# Fitting a nanobody to a LysR-type helix-turn-helix domain

The surface our nanobody covers is mostly helical, with small and hydrophobic side chains at its centre and charged ones around the rim. It belongs to a bacterial HTH LysR-type domain-containing protein. All structures here are computer models, and the effects on binding are predicted from them, not measured.

Target sequence: MNLAQINYFLALCEAGTFTGAAAICGISQQSLSAAIRRLEHELGRPLFNRGRPVRLSPLGEAVKPHFDAILREIDKVHQLSSEHITHSGNDQGREADPSDGVTCARR

Starting nanobody: QVQLQESGGGLVQAGGSLRLSCAASGNIDSIDFDGWYRQAPGKEREFVASISRKGRKFYADSVKGRFTISRDNAKNTVYLQMNSLKPEDTAVYYCAVIELYGGPSDGVDYYWGQGTQVTVSS

This is the structural model for those sequences.
């Protein structure tokens, strides 16, 4: 499982068609379909029912909020990286911080 | 009918930054996605980035981590922040509106701006 497959899954949810999802991801419909099939094979069950419009399967419905959360957490990491770079020039006397990874790792 | 106007192109040194803007006007209620594409001389137009009405973003691998697409819904304007520019990014950049429709072929329509030149010198 990789982030590209998760992005393609969410693109298909939003577009409702393989052609539309491929367009918004900038890849061929064949490449998008192949990536979705590989993700479904790894999970052992279909994520979509192949109709018109394309609909989430029961497994697709169940995993969608988790895939959304994964991408949100990656966005947060990128935001922290940008903020951390901005603050590094003025990070004098840095104290213990509730957002410090030590706190999360020690719980 | 959608009208698109790009701005923000120009000449920049490698490693530099530019911010492109695309203002949309006209019949914008049918817009499903906004996007940026580019075309270098002698090459086909290629995807750069897209954003949905709800803010979900997609990027080409060649620009991921360097470019950021964003949207101001109040202004109907889409932006492309381009950082760490390379000579390979030299192209005409096109704003696009992407309309999805459920015809027999599950069609996609593109509405293109006029393009803005981005030139990255080494």

Numbering runs sequentially along each chain, without an antibody scheme. At the start, binder F33, F47 and F58 gather around target I24, whose backbone accepts a hydrogen bond from binder S50. On the rim, binder R56 pairs with target E14 and D68, and binder D106 with target R52.

Every substitution is in the binder. Each candidate is compared with the parent, the best design so far.

## F33->M + K54->N + V108->S

Is there any binding penalty from F33->M + K54->N + V108->S?

Result: Yes, a large predicted penalty.

In the parent, F33 lies against target E14 and I24, K54 grazes E14, and V108 covers target T19 and A23. The candidate has no reliable pose. Losing an aromatic ring and a hydrophobic branch may weaken packing, but we cannot divide the blame.

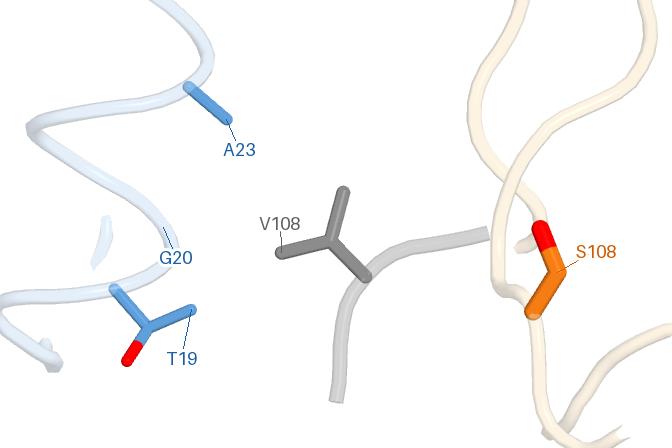
V108->S is overlaid on the parent's pose near target T19, G20 and A23, with the old side chain gray, the new one orange and the target blue. Only one of the repeated predictions is pictured each time, with dashes for its possible hydrogen bonds; the text follows the consensus of the predictions, so the two can differ.

## S52->F + F58->Y + L100->E

How would you characterise the outcome of S52->F + F58->Y + L100->E?

Result: Predicted binding is severely impaired.

The parent's S52 hydrogen-bonds to target E14, F58 rests on target A11, I24 and C25, and L100 on target A15 and G20. No dependable pose remains. One suspect is the glutamate, since that small nonpolar patch offers nothing to offset a buried charge.

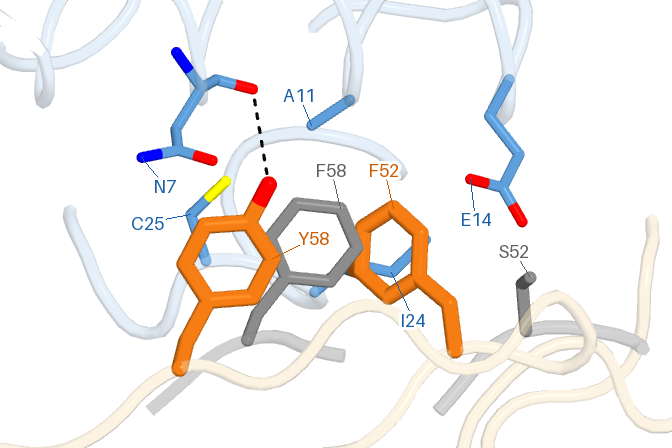
F58->Y and S52->F are shown with target N7, A11, E14, I24 and C25.

## S52->D + K54->F + G102->A

Does binding rise after S52->D + K54->F + G102->A?

Result: No, it is predicted to fall steeply.

The model cannot place this candidate with confidence. Binder G102 has no stable contact to lose, but the other substitutions add an acid and remove a base beside target E14, so repulsion is plausible.

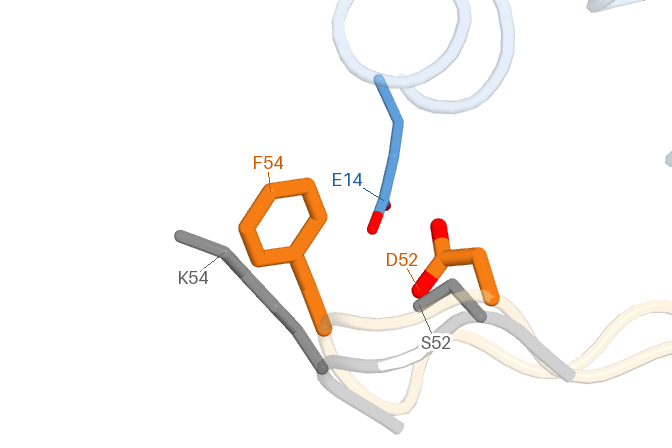
S52->D and K54->F are overlaid on the parent's pose beside target E14.

## F33->W + S52->E + D106->E

Would we regret ordering F33->W + S52->E + D106->E?

Result: Probably; predicted binding gets much worse.

Again the pose is uncertain, and again an acid replaces the serine facing target E14. A larger ring at binder position 33 might also crowd target I24, while lengthening D106 could disturb its fit against target T17 and R52.

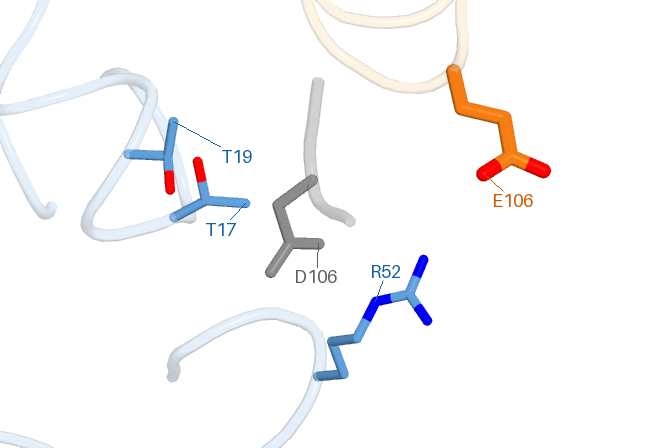
D106->E is overlaid on the parent's pose near target T17, T19 and R52.

## K57->R

Does K57->R do anything to binding?

Result: Not really, the prediction is neutral.

Binder K57 only brushes target N7, and arginine finds no lasting partner. The swap preserves charge at the interface's edge, and the parent stays.

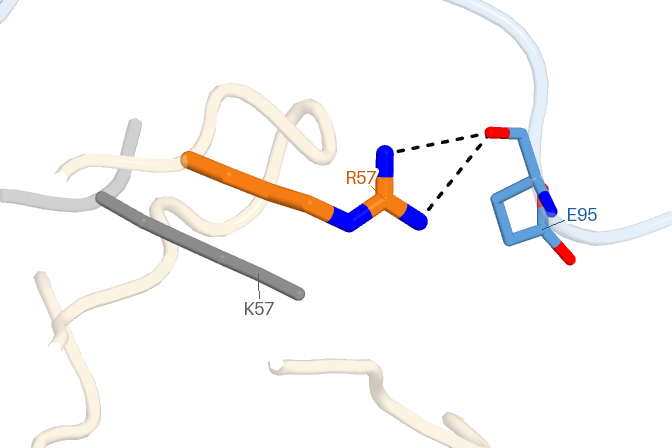
K57->R is shown with target E95.

## S52->L

Does S52->L carry a binding penalty?

Result: None; it brings a large predicted bonus.

Leucine gives up serine's hydrogen bond to target E14 but packs against both E14 and I24, plausibly extending the hydrophobic centre. The neighbours adjust too. Binder F33 reaches target A23, F58 reaches target N7, and D106 hydrogen-bonds to target T19, while F47 leaves I24. Binder R56 loses its salt bridge to E14 but escapes the like charge of target K64. This candidate becomes the parent.

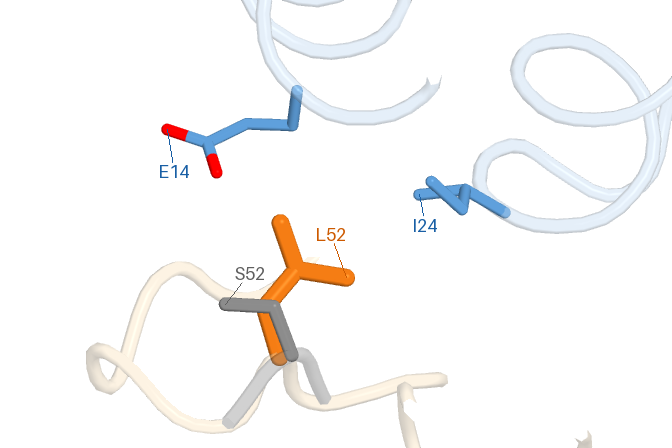
S52->L is shown with target E14 and I24.

## R56->Y + L100->I + G102->I

What is the binding outcome of R56->Y + L100->I + G102->I?

Result: Predicted binding improves.

Tyrosine trades arginine's contact with target L10 and salt bridge to D68 for packing on E14 and a hydrogen bond to D68. Binder I100 adds target I24 to A15 and G20, and I102 covers target T17 and P53, where glycine held nothing. The pose shifts, and binder D106 exchanges its bond to target T19 for a salt bridge with R52. Broader packing may explain the gain, and all three substitutions carry forward.

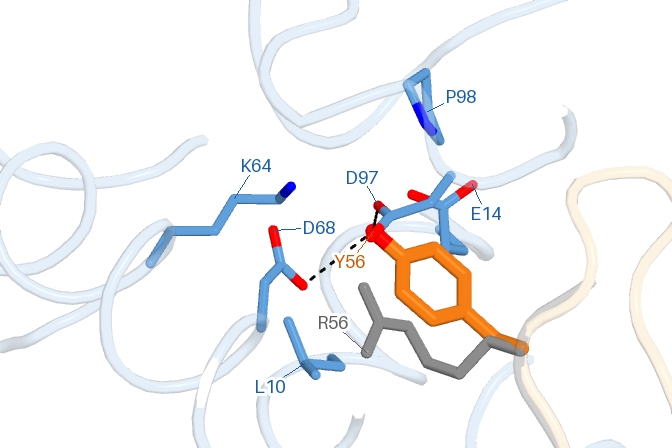
R56->Y is shown near target L10, E14, K64 and D68, with the old binder overlaid on the new pose.

## R53->P + K54->S + G103->S

Does binding go up with R53->P + K54->S + G103->S?

Result: No, it stays about flat in the prediction.

Binder position 53 has no persistent contact either way. K54's salt bridge to target E14 disappears, as does G103's backbone hydrogen bond to target R52. Perhaps in compensation, binder I102 bonds to R52 through its backbone and Y56 gains target L10. The parent stays.

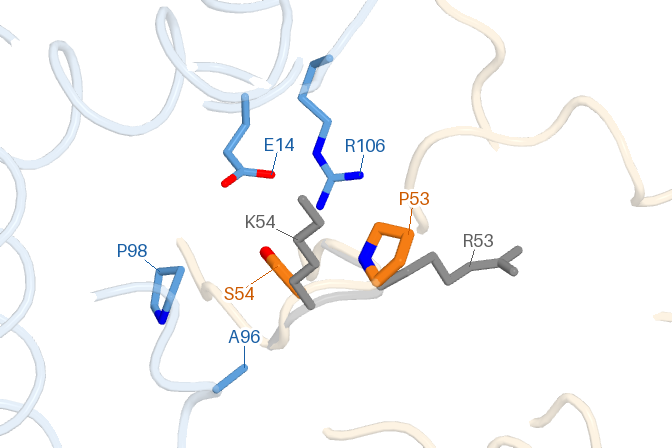
K54->S and R53->P are shown with target E14, A96, P98 and R106.

## F33->Q + F58->S + Y110->F

Is F33->Q + F58->S + Y110->F an order we would regret?

Result: Probably; binding is expected to be far worse.

Binder Q33 hydrogen-bonds to the backbone of target I24 but loses A23. S58 bonds to target N7 but abandons A11, I24 and C25. Position 110 stays marginal, the pose moves, and binder Y56 loses its packing on target E14. New hydrogen bonds apparently cannot repay the loss of two aromatic faces.

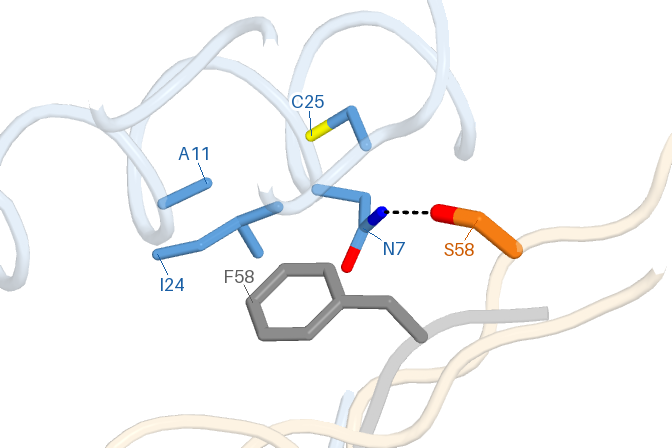
F58->S is shown with target N7, A11, I24 and C25.

## F33->W + F58->W + G103->T

Does F33->W + F58->W + G103->T affect binding at all?

Result: Yes, it weakens predicted binding.

Binder W58 keeps phenylalanine's contacts and adds a hydrogen bond to the backbone of target N7. W33 leaves target A23 for E14 and A15. T103 loses the backbone bond to target R52, though binder I102 and P104 form their own. In the shifted pose, binder F47 gains target I24 while L52 and I100 lose it, which might reflect crowding.

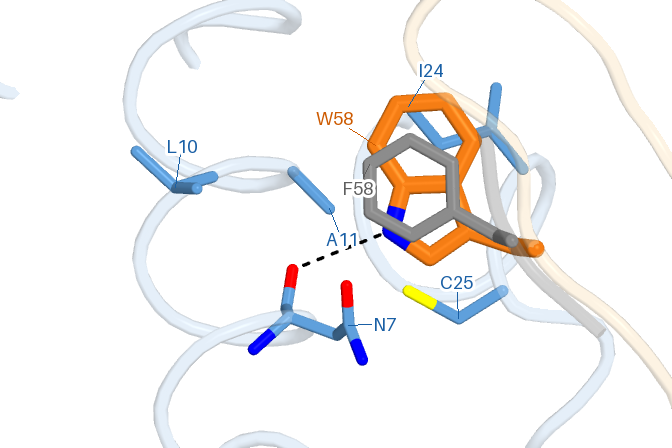
F58->W is shown with target N7, L10, A11, I24 and C25.

## K54->S + Y56->R + I102->P

Is there a binding cost to K54->S + Y56->R + I102->P?

Result: Yes, a penalty is predicted.

Binder S54 offers target E14 a hydrogen bond in place of a salt bridge, and P102 largely releases target T17 and P53. R56 replaces tyrosine's contacts with packing on target L10 and salt bridges to E14 and D68, which evidently do not rescue the combination.

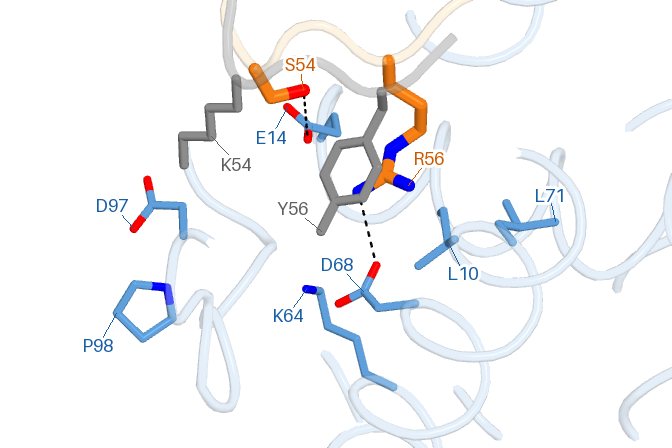
Y56->R and K54->S are shown with target L10, E14, K64 and D68.

## K54->S

How would you describe the effect of K54->S alone?

Result: Predicted binding is impaired.

The salt bridge to target E14 again becomes a hydrogen bond, and binder Y56 picks up target L10. This isolated change suggests that the positive charge helps. The earlier neutral candidate containing S54 may have been cushioned by its other substitutions.

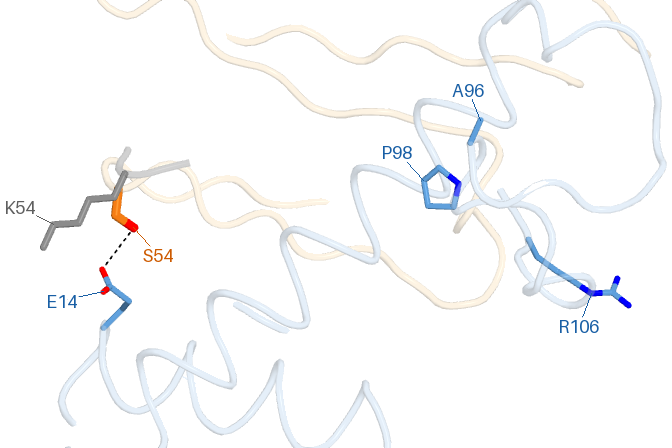
K54->S is shown with target E14, A96, P98 and R106.

## L52->S + F58->W + G107->R

Does binding rise after L52->S + F58->W + G107->R?

Result: Yes, it is predicted to rise.

Binder W58 retains the old ring's contacts, adds target E14, and donates a hydrogen bond to the backbone of N7. S52 withdraws from target I24 and only skims E14, while position 107 still has no stable partner. Binder F33 trades target A23 for E14, Y56 gains L10, and F47 gains I24 as I100 loses it.

Why surrender a helpful leucine? Perhaps serine makes room for tryptophan, though no candidate tests this separately. All three substitutions enter the parent.

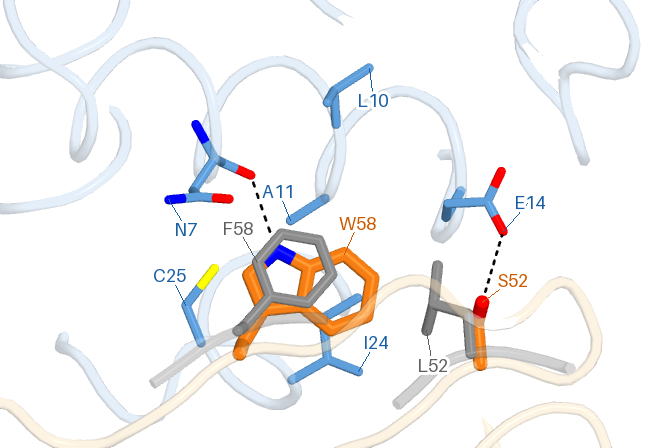
F58->W and L52->S are shown with target N7, L10, A11, E14, I24 and C25.

## S50->R

Would we be sorry to have ordered S50->R?

Result: Probably; predicted binding gets worse.

Serine hydrogen-bonds to the backbone of target I24. Arginine bonds to the backbones of both A23 and I24 and packs on I24. The pose shifts, drawing binder I98 onto A23 and I100 onto I24 while F47 loses I24. The added contacts do not explain the decline; a bulky charge may be costly to bury here.

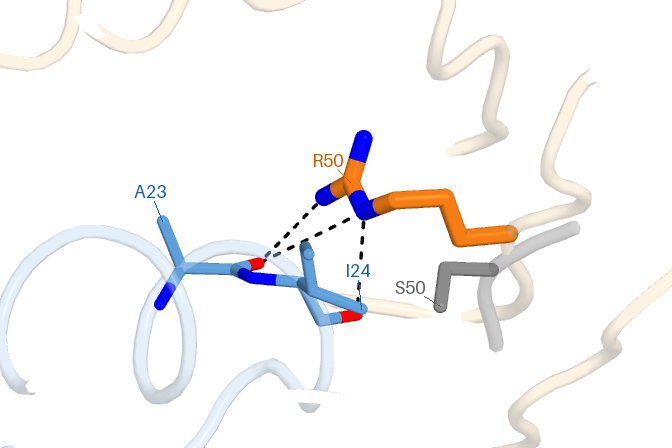
S50->R is shown with target A23 and I24.

## F33->W + P104->K + Y110->V

Does F33->W + P104->K + Y110->V change binding?

Result: Yes, it is predicted to weaken it.

Binder W33 adds target A15 to E14 and I24. K104 turns a glancing contact with target R52 into a backbone hydrogen bond, and Y56 bonds to target K64. V110 loses only a faint touch on target A23. These contacts leave the drop unexplained.

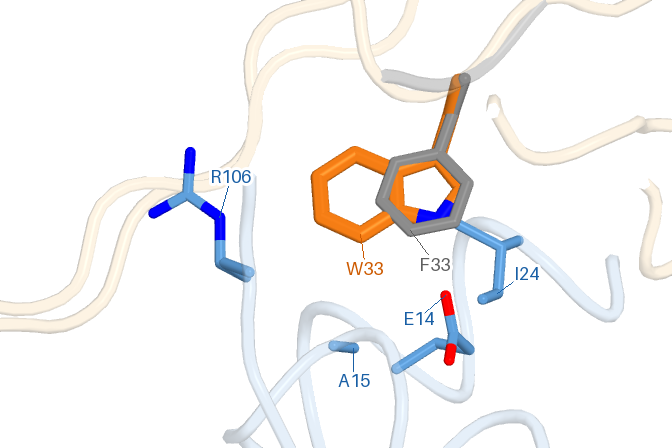
F33->W is shown with target E14, A15, I24 and R106.

## K54->R + W58->R + D106->S

Is there any penalty for K54->R + W58->R + D106->S?

Result: Yes, a heavy one in predicted binding.

No credible pose emerges. Binder position 54 keeps the charge that pairs with target E14, so suspicion falls more on replacing W58, which spans a largely nonpolar patch, and D106, which pairs with target R52.

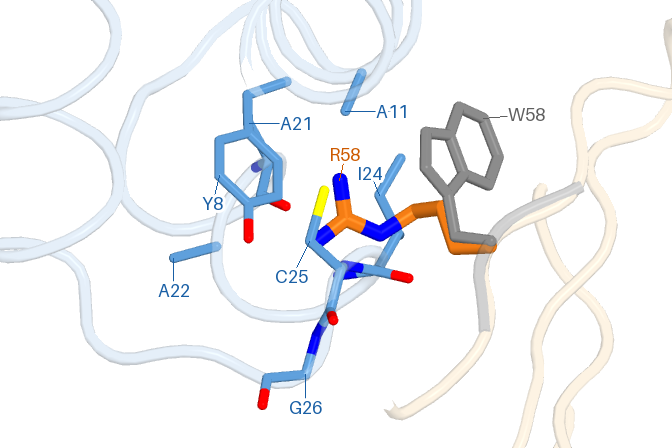
W58->R is overlaid on the parent's pose near target A11, I24 and C25.

## F33->Y + Y56->E + D106->G

How would you characterise binding after F33->Y + Y56->E + D106->G?

Result: It is greatly impaired in the prediction.

The pose is unresolved, so we reason from the parent. Binder E56 would put an acid where tyrosine touches target E14 and D68, Y33 brings a hydroxyl near target I24, and G106 cannot form the salt bridge to target R52.

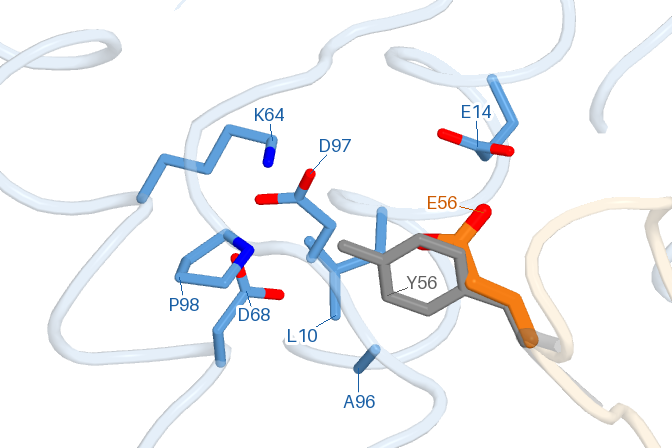
Y56->E is overlaid on the parent's pose near target L10, E14, K64 and D68.

## F33->S + K57->I + D106->Y

Does F33->S + K57->I + D106->Y raise binding?

Result: No, predicted binding falls sharply.

This candidate also lacks a trustworthy pose. It removes the ring against target E14 and I24, along with two salt bridges: binder K57 to target E95 in this parent, and binder D106 to target R52. Any of these losses could contribute.

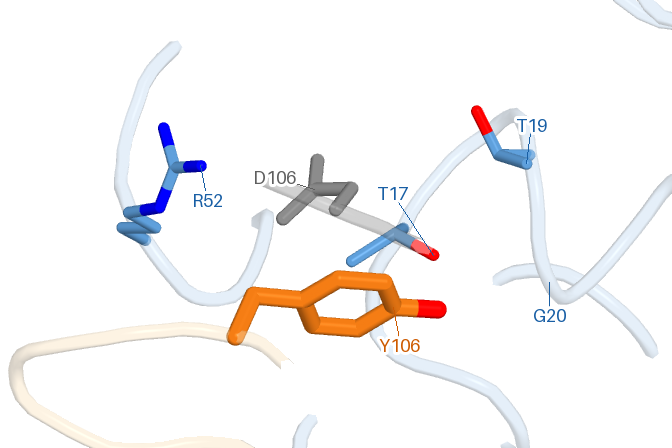
D106->Y is overlaid on the parent's pose near target T17, T19, G20 and R52.

## What this target wants

The best design carries R56->Y + F58->W + L100->I + G102->I + G107->R, with position 52 back to serine. Its interface is confidently modelled, and its predicted binding is far better than the start's.

Final nanobody: QVQLQESGGGLVQAGGSLRLSCAASGNIDSIDFDGWYRQAPGKEREFVASISRKGYKWYADSVKGRFTISRDNAKNTVYLQMNSLKPEDTAVYYCAVIEIYIGPSDRVDYYWGQGTQVTVSS

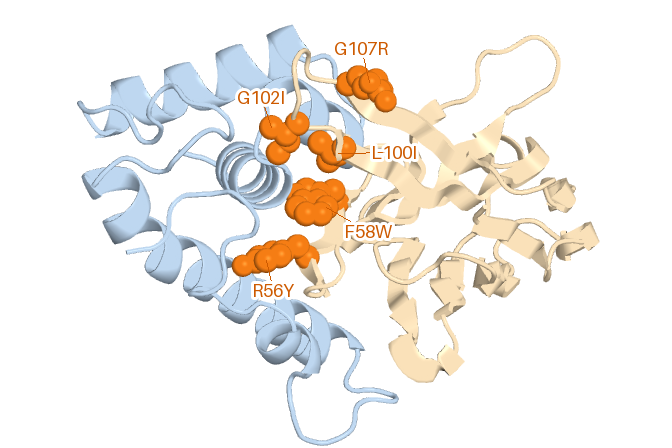
The final complex shows the target in pale blue, the binder in pale orange, and side chains differing from the start as orange spheres.

The predictions favor an aromatic centre around target I24, built from binder F33, F47 and W58, with a small S50 bonding to the target backbone. Binder position 52 appears to depend on its neighbours: leucine helps alongside F58, while serine serves alongside W58. In CDR3, hydrophobic I100, I102 and V108 cover target A15 and G20, T17 and P53, and T19 and A23, respectively.

On the rim, they favor positive K54 against target E14, Y56 hydrogen-bonding to target D68, and negative D106 against target R52. Binder K57 also pairs with target E95, though its value is never isolated.

The predictions argue against acids near target E14 and D68, arginine at binder position 50, and small or charged replacements for the central rings. Every candidate altering binder F33 or D106 fares worse, although always with other substitutions present. Above all, they favor preserving the central fit over adding hydrogen bonds at its expense.